Nanobody variants against gluconokinase

The surface this nanobody covers on gluconokinase from Azospirillaceae is made up of a helix, a glycine-containing loop and the β-strand that follows, with a second helix alongside. Nothing here comes from experiment: both the structures and the effects on binding are computed.

Target sequence: MNGSSSAPVPGMPPGSPASPSAPSSGDAGPPIVVVMGVAGCGKSSVGQTLALALGLGFVEGDVHHPPANIAKMSSGIPLTDADRDGWLGTLAGFIAEADREGRGLVVACSALKRRYRDRLRGGAKRVVFLHLHGDKALIASRMGARSSHFMPMALVDSQFADLEMPGPDEAVLSYEVTLAVESIVADAHARLTGGDKKSGGTP

Starting nanobody: QLQLVESGGGLVQAGGSLRLSCTASGSFSHAGWFRQGPGKEREFVAYISSDGSSPYYADSVKGRFTISRDNAKNTLYLQMNSLKSEDTAVYYCAAHPASSYYDIVWGKGTRVTVSS

A model of the two together, with the target as the first chain:
């Protein structure tokens, strides 16, 4: 077996069958997409569906939190920047590896602050953020409707307070959470593989 | 490691039908079909959610192709009706393993040739 089998690292494709490289102008390789937004906005549903439609792997960011973070979130305590540092480093590592190996990837990560997004990008130019946004009341109601969970309103409030809207200099695609997952994925797929190349625009 | 094996490809006349199967060595999450025509890049054909409730199709095949899955048999299907010459391609099954969302796994492909 070959030594590249550090591949059991979650979110790093382990010697998958080679796919043809997607054409890209200015940036090498298929896209790397971070699906961002507050808790409850649909990051995992959109991210997993988009990853499959693009033929790419998918990383669920939340499963990479250390146990201490999981305990805080389960207790309704917002995470601090310090709490997120190791977690963001792990996700940035998956992105850097995909970029270095010429592969695409889709990652679900809240990525609420600009410096978190900068951390995830690192030196990779192929990273595009897909921002799922919606009204706080709508998102809170969707979270409260889940049969097995409640998110305290304080955590919803803290996430919206943390959110720093992407700037005009960031490569971001934005969608309202009221759109169907299929509609979001169809538009994002077209933009990420299609003829309208935008090197830093937002819709 | 999840393995995917496609079958059901072949030669068919335009207007005809074929049913492709993809048998997996274990459980898988979201899955789909892709194809690569001669001299072309791989393109998306269809996907289906892990529970089978949410199919989605590329515009070029909508209304003609139907994706489905049988999770008891770890099998994904693509029913292809009203075939056209532009449907000629190697068809690939792809899936995310149920125990790992960070990899996409590909089958080896099955060839479909549509003659006029």
């Amino acid at each position: 077996m070959n030594g590249s089998s550090s591949a059991p690292v979650p979110g790093m494709p382990p010697g998958s069958p080679a796919s043809p490289s997607a054409p890209s102008s200015g940036d090498a390789g298929p896209p790397i997409v971070v699906v961002m937004g507050v808790a409850g906005c649909g990051k995992s549903s959109v991210g997993q569906t988009l990853a499959l439609a693009l033929g790419l792997g998918f990383v669920e960011g939340d499963v990479h939190h250390p146990p201490a973070n999981i305990a805080k979130m389960s207790s309704g305590i917002p995470l601090t920047d310090a709490d997120r540092d190791g977690w963001l480093g792990t996700l940035a590592g998956f992105i850097a590896e995909a970029d270095r190996e010429g592969r695409g990837l889709v990652v679900a990560c809240s990525a609420l602050k600009r410096r978190y997004r900068d951390r995830l990008r690192g030196g990779a130019k192929r990273v595009v953020f897909l921002h799922l946004h919606g009204d706080k009341a709508l998102i809170a109601s969707r979270m409260g409707a889940r049969s097995s969970h409640f998110m305290p309103m304080a955590l919803v409030d803290s996430q919206f307070a943390d959110l720093e809207m992407p700037g005009p200099d960031e490569a971001v695609l934005s969608y309202e959470v009221t759109l169907a997952v299929e509609s979001i994925v169809a538009d994002a797929h077209a933009r990420l593989t299609g003829g309208d190349k935008k090197s830093g625009g937002t819709p | 490691q999840l393995q995917l094996v496609e079958s059901g490809g072949g030669l068919v006349q335009a207007g005809g039908s074929l049913r492709l199967s993809c048998t997996a060595s274990g459980s898988f999450s979201h899955a789909g079909w892709f194809r690569q025509g001669p001299g072309k890049e791989r393109e998306f054909v269809a996907y289906i959610s892990s529970d089978g409730s949410s199919p989605y199709y590329a515009d070029s095949v909508k209304g003609r192709f139907t994706i489905s899955r049988d999770n008891a048999k770890n099998t994904l299907y693509l029913q292809m009706n009203s075939l056209k010459s532009e449907d000629t391609a190697v068809y690939y099954c792809a899936a995310h393993p149920a125990s790992s969302y960070y990899d996409i796994v590909w089958g080896k492909g099955t060839r479909v040739t549509v003659s006029s």

On the target, the first helix carries Q48, T49, A51, L52 and A53, the loop G55 to G57, the strand F58 and V59, and the second helix E182, V185 and A186. Substitutions are always in the binder. Each design is built from, and compared with, the best design so far, and its substitutions carry forward only where stated.

1. Y101N/Y102H replaces two tyrosines that form backbone hydrogen bonds with target F58. The first also lies against target Q48 and F58, the second against P10 and V59. This binder is a stronger predicted hit than the start, and both substitutions are kept. The pose shifts and both bonds disappear: N101 only grazes the target, while H102 meets target V59 and F94. Smaller residues may suit this strand, though neither substitution is tested alone.

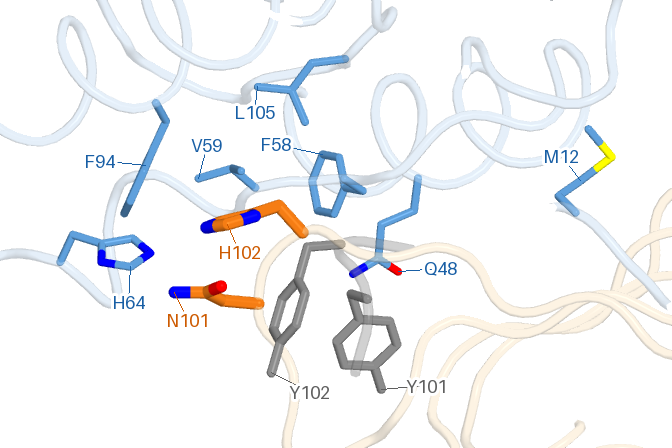
Y101N/Y102H near target F58, V59 and F94, with old side chains gray, new ones orange and target residues blue. In every panel, a dashed line is a polar contact in that particular model; only those that persist from model to model count as bonds in the text.

2. H30N/H102Y changes the histidine that hydrogen-bonds to target Q48 and the one resting on target V59 and F94. Think of the pair as a downgrade to predicted binding. No reliable pose emerges, so contacts cannot explain it, though tyrosine may be too bulky at 102.

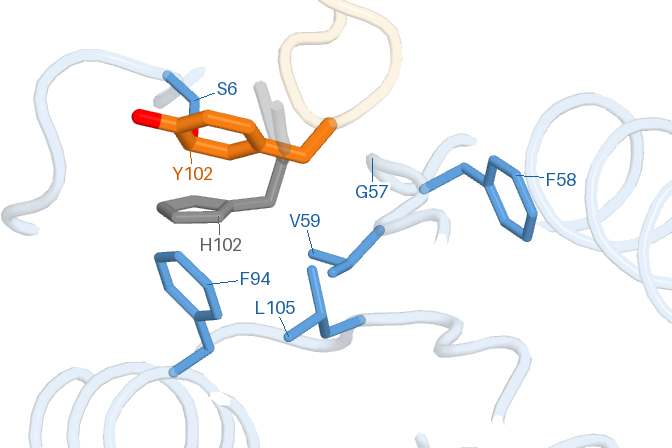
H102Y beside target F58, V59 and F94.

3. A31V/I104L enlarges an alanine that grazes target L52 and reshapes the side chain covering target G55 and L56. It leaves the modelled hold far looser, with no dependable placement. Both substitutions keep a hydrophobic side chain, which points to shape as the problem.

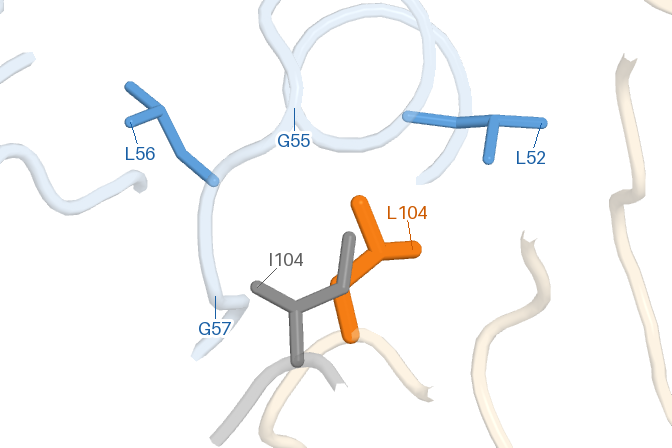
I104L by target G55, L56 and G57.

4. Y56F/H102A removes the hydroxyl from a tyrosine lying against target E182, along with the ring that meets target V59 and F94. Introducing the pair sharply lowers predicted affinity. The pose is uncertain, and either the lost polar group or the lost packing could be responsible.

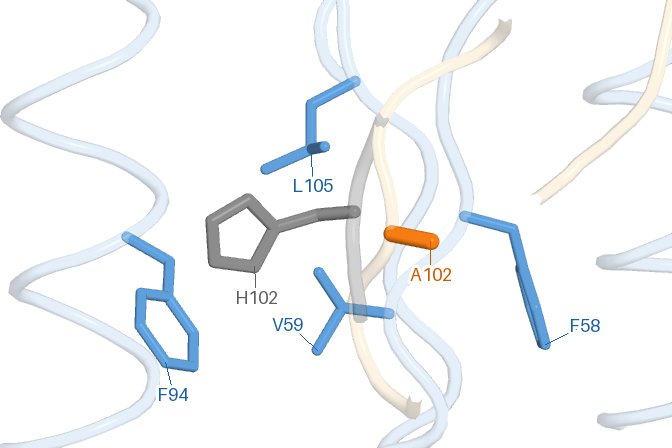
H102A laid onto the earlier design's pose, near target V59 and F94.

5. H96Y/H102Q replaces H96, which touches target L52 and hydrogen-bonds to the L56 backbone, and H102, on target V59 and F94. With both in place, the binder is predicted to fall far short of the best design so far. No clear pose results. Tyrosine probably cannot reproduce histidine's hydrogen-bond geometry, though glutamine may also contribute.

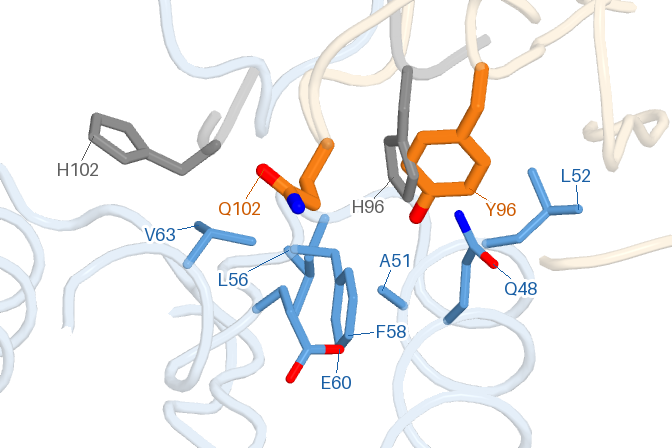
H96Y/H102Q with target L52, L56 and F58.

6. N101R/D103L alters two residues in light contact, the first with target F58, V59 and H64, the second with G57. In this variant, the computed association is much weaker, and the placement is unresolved. Such faint original contacts do not explain so large a loss.

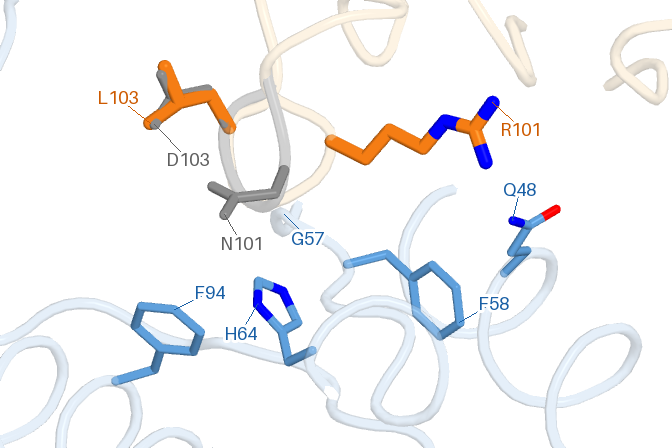
N101R/D103L laid onto the earlier design's pose, near target G57, F58 and H64.

7. N101P/H102R changes the asparagine skimming the target strand and the histidine on target V59 and F94. This binder is a weaker predicted hit, without a trustworthy pose. Proline restricts the backbone and arginine brings charge to a hydrophobic patch, so either might interfere.

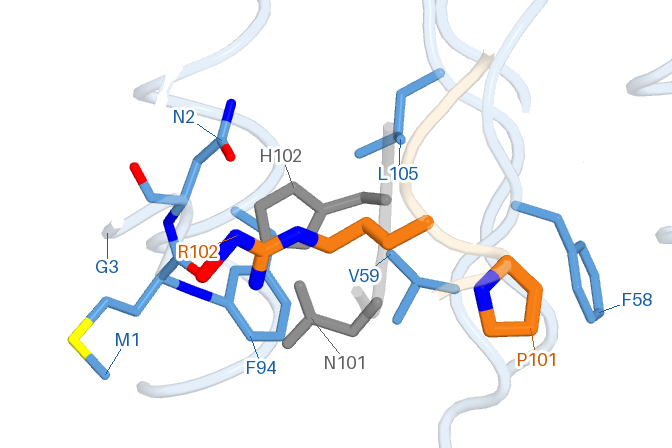
N101P/H102R with target F58, V59 and F94.

8. H102V alone replaces the histidine on target V59 and F94. Think of it as an upgrade to predicted binding, and one that carries forward. The pose shifts, and V102 forms a backbone hydrogen bond with target F58. Binder H30 gains target T49, binder Y47 gains A53, and binder F34 trades L52 for L54. Valine is β-branched and favors an extended backbone, which plausibly helps it pair with the strand.

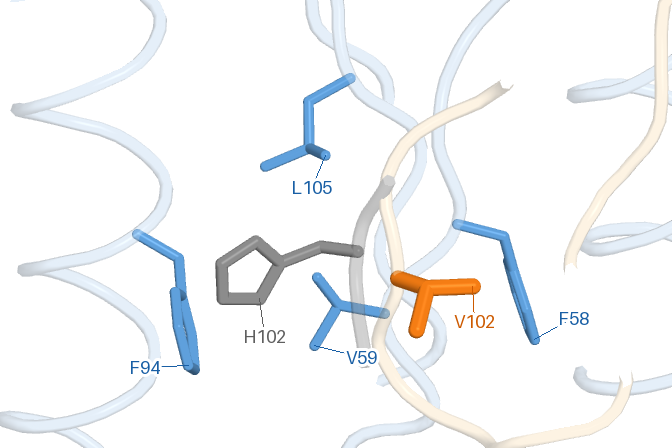
H102V beside target F58, V59 and F94.

9. H30N/V102R changes the histidine now against target Q48, T49 and L52, and the valine paired with target F58. It leaves the predicted grip far looser, with no settled pose. Both designs with arginine at 102 lose ground, hinting that a long, charged side chain fits poorly there.

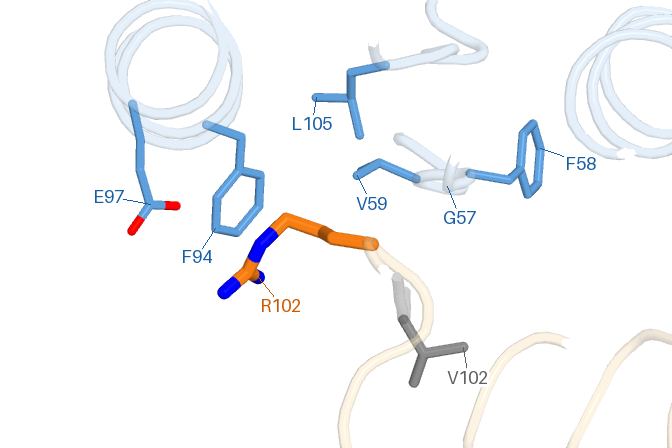
V102R near target F58, V59, F94 and E97.

10. H96W replaces the histidine that lies on target A51 and L52 and bonds to the L56 backbone. Introducing it greatly lowers computed affinity, and no pose is reliable. Here position 96 is tested alone, and the likely lesson is that a double ring cannot fit while keeping the hydrogen bond.

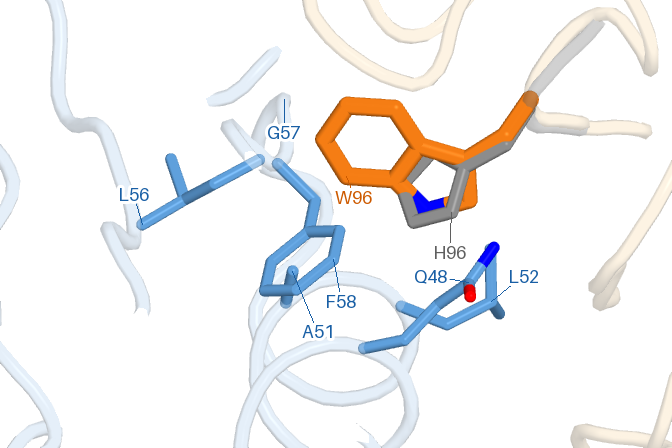
H96W laid onto the earlier design's pose, by target A51, L52 and L56.

11. Y56F/I104Y alters the tyrosine now touching target A186 and the isoleucine over target G55 and L56. With these in place, the binder is expected to trail the best design so far by a wide margin. Its placement is unclear. Tyrosine may crowd the target loop, but Y56F has now featured in two large losses, so that hydroxyl may matter too.

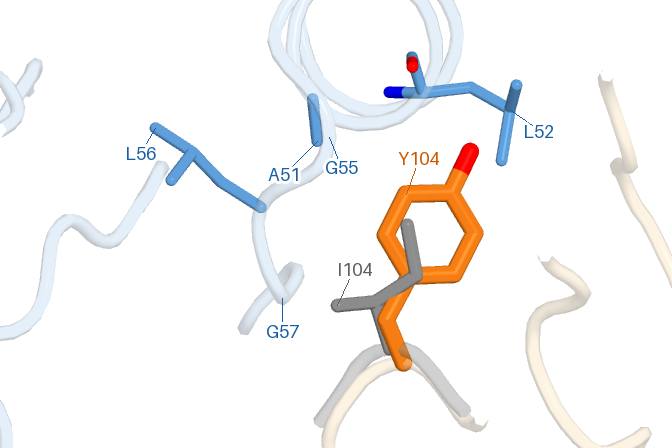
I104Y laid onto the earlier design's pose, by target G55 and L56.

12. G32L/S54N enlarges two residues that just brush target L52 and E182, respectively. In this variant, modelled binding is far weaker, with no dependable pose. Leucine may lack room where glycine sat, although the two effects cannot be separated.

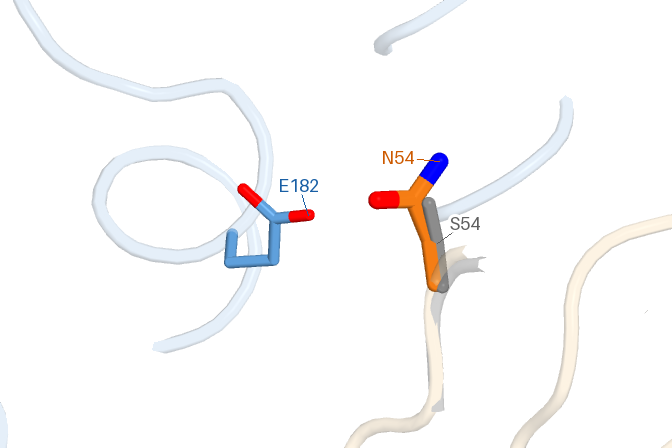
S54N laid onto the earlier design's pose, near target E182.

13. S29G/Y47R removes a serine hydrogen-bonded to target Q48 and a ring spanning target T49, L52 and A53. This binder is a much weaker predicted hit, and its position is uncertain. Replacing aromatic cover with a charge on a largely nonpolar helix face is a plausible cause.

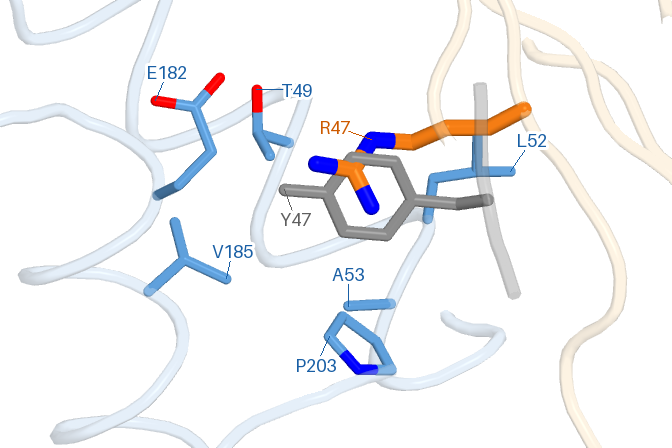
Y47R with target T49, L52 and A53.

14. H30N/P55T changes the histidine on target Q48, T49 and L52, and a proline with no lasting target contact. Think of the pair as a large upgrade to predicted binding; both are kept. In the shifted pose, N30 touches only target Q48. Binder F34 moves from target L54 to L52 and A53, and binder Y56 reaches target V185, while binder S29 loses its bond to Q48 and binder Y47 loses A53. Since H30N also appears in two losing designs, its partners probably matter: removing proline may let the binder settle differently.

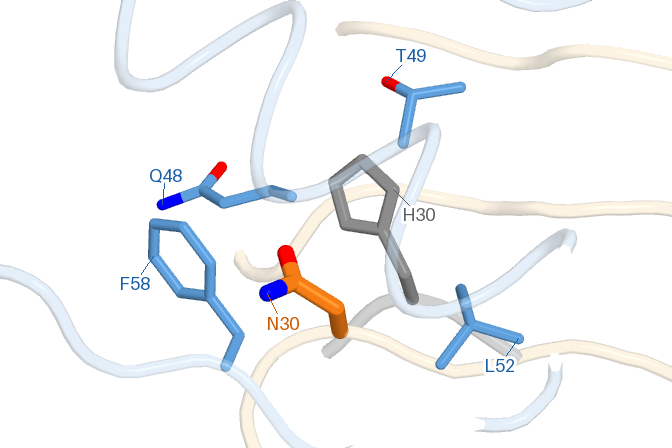
H30N beside target Q48, T49 and L52.

15. N30Q/H96M lengthens the amide against target Q48 and replaces the histidine contacting target A51, L52 and the L56 backbone. It leaves the computed hold far looser, without a clear pose. Methionine's side chain cannot donate a hydrogen bond, which may account for the loss.

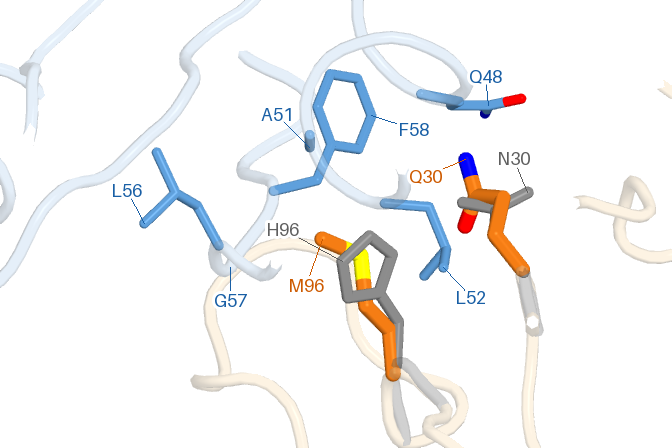
N30Q/H96M laid onto the earlier design's pose, near target Q48, L52 and L56.

16. H96N/N101P replaces that same histidine, bonded to target L56, and the asparagine that skims target F58, V59, H64 and F94. Introducing the pair steeply lowers predicted affinity and leaves the pose unresolved. Asparagine may be too short at 96, and proline at 101 has no backbone NH to offer the strand.

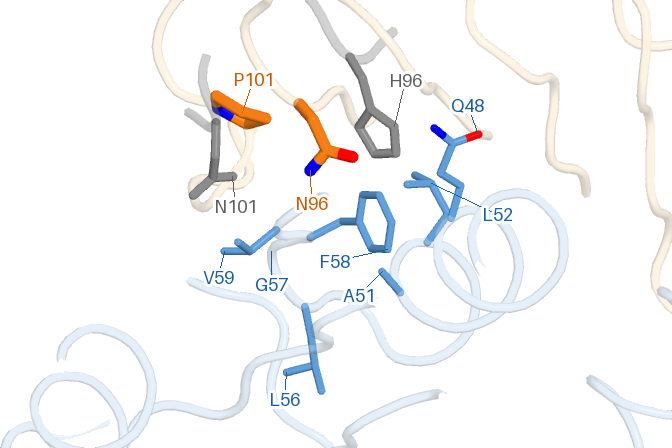
H96N/N101P with target L52, L56 and F58.

17. Y47G/S100K removes the ring on target T49 and L52 and lengthens a serine that makes no consistent contact. With both in place, the binder is predicted to underperform the best design so far. The pose shifts and K100 reaches target V63 and H64, but G47 scarcely meets L52. Binder F34 also loses target L52, and binder Y56 loses V185. The new contacts apparently cannot repay the lost helix packing.

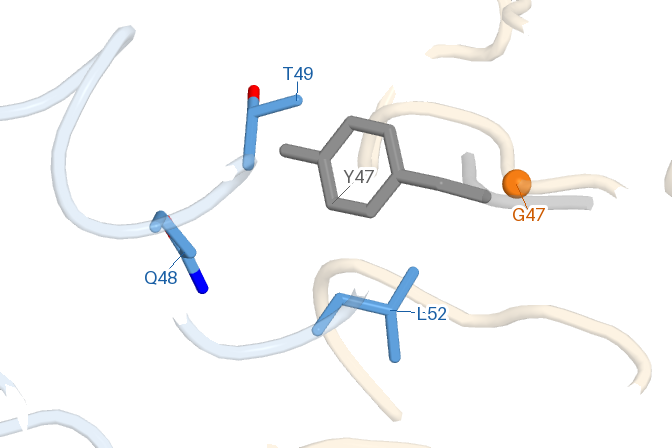
Y47G by target Q48, T49 and L52.

18. N30E/N101T replaces one asparagine resting on target Q48 and another lightly touching the target around F58. In this variant, predicted binding is stronger, and both substitutions are kept. After a shift in pose, E30 hydrogen-bonds to target Q48 and lies against Q48 and L52. T101 bonds to the target F58 backbone through both its own backbone and its hydroxyl. Glutamate's reach and threonine's preference for strands may both help.

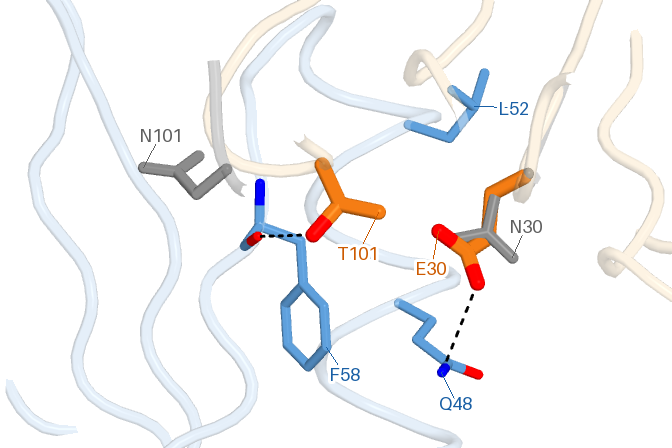
N30E/N101T near target Q48, L52 and F58, with the old binder laid onto the new pose.

Design 18 is the best overall. It differs from the start by H30E/P55T/Y101T/Y102V and is predicted to bind far better, with a confidently modelled interface.

Final nanobody: QLQLVESGGGLVQAGGSLRLSCTASGSFSEAGWFRQGPGKEREFVAYISSDGSSTYYADSVKGRFTISRDNAKNTLYLQMNSLKSEDTAVYYCAAHPASSTVDIVWGKGTRVTVSS

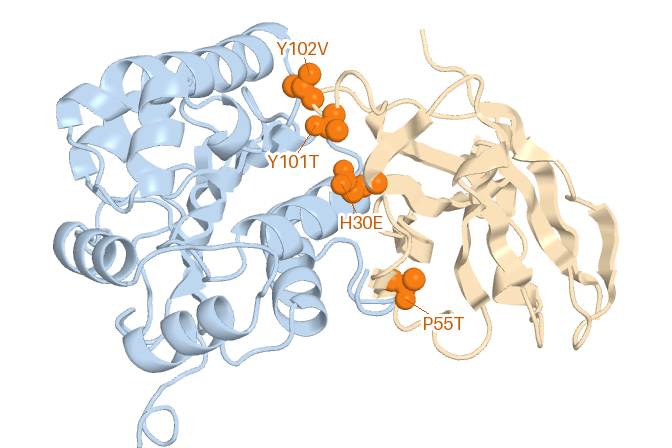
The whole final complex, with the target pale blue, the binder pale orange and side chains that differ from the start as orange spheres.

The predictions favor a binder that pairs with the target strand while covering the adjacent helix and loop. At binder positions 101 and 102, they prefer compact β-branched residues: threonine and valine both bond to the target F58 backbone, and valine also meets target V59 and F94. Position 96 is best left as histidine, bonded to the target L56 backbone, since every design replacing it fares far worse.

Over the helix, the predictions favor a polar residue at binder position 30 that reaches target Q48, and aromatic binder residues F34, F44 and Y47 around target L52 and A53. Binder I104 and W106 cover the loop at target G55, and binder Y56, with threonine preceding it, meets target E182 and V185. They argue against proline at 101, arginine at 102, removing the ring at 47, reshaping 104 and adding bulk at 31 or 32, though each of these cautions rests on paired substitutions.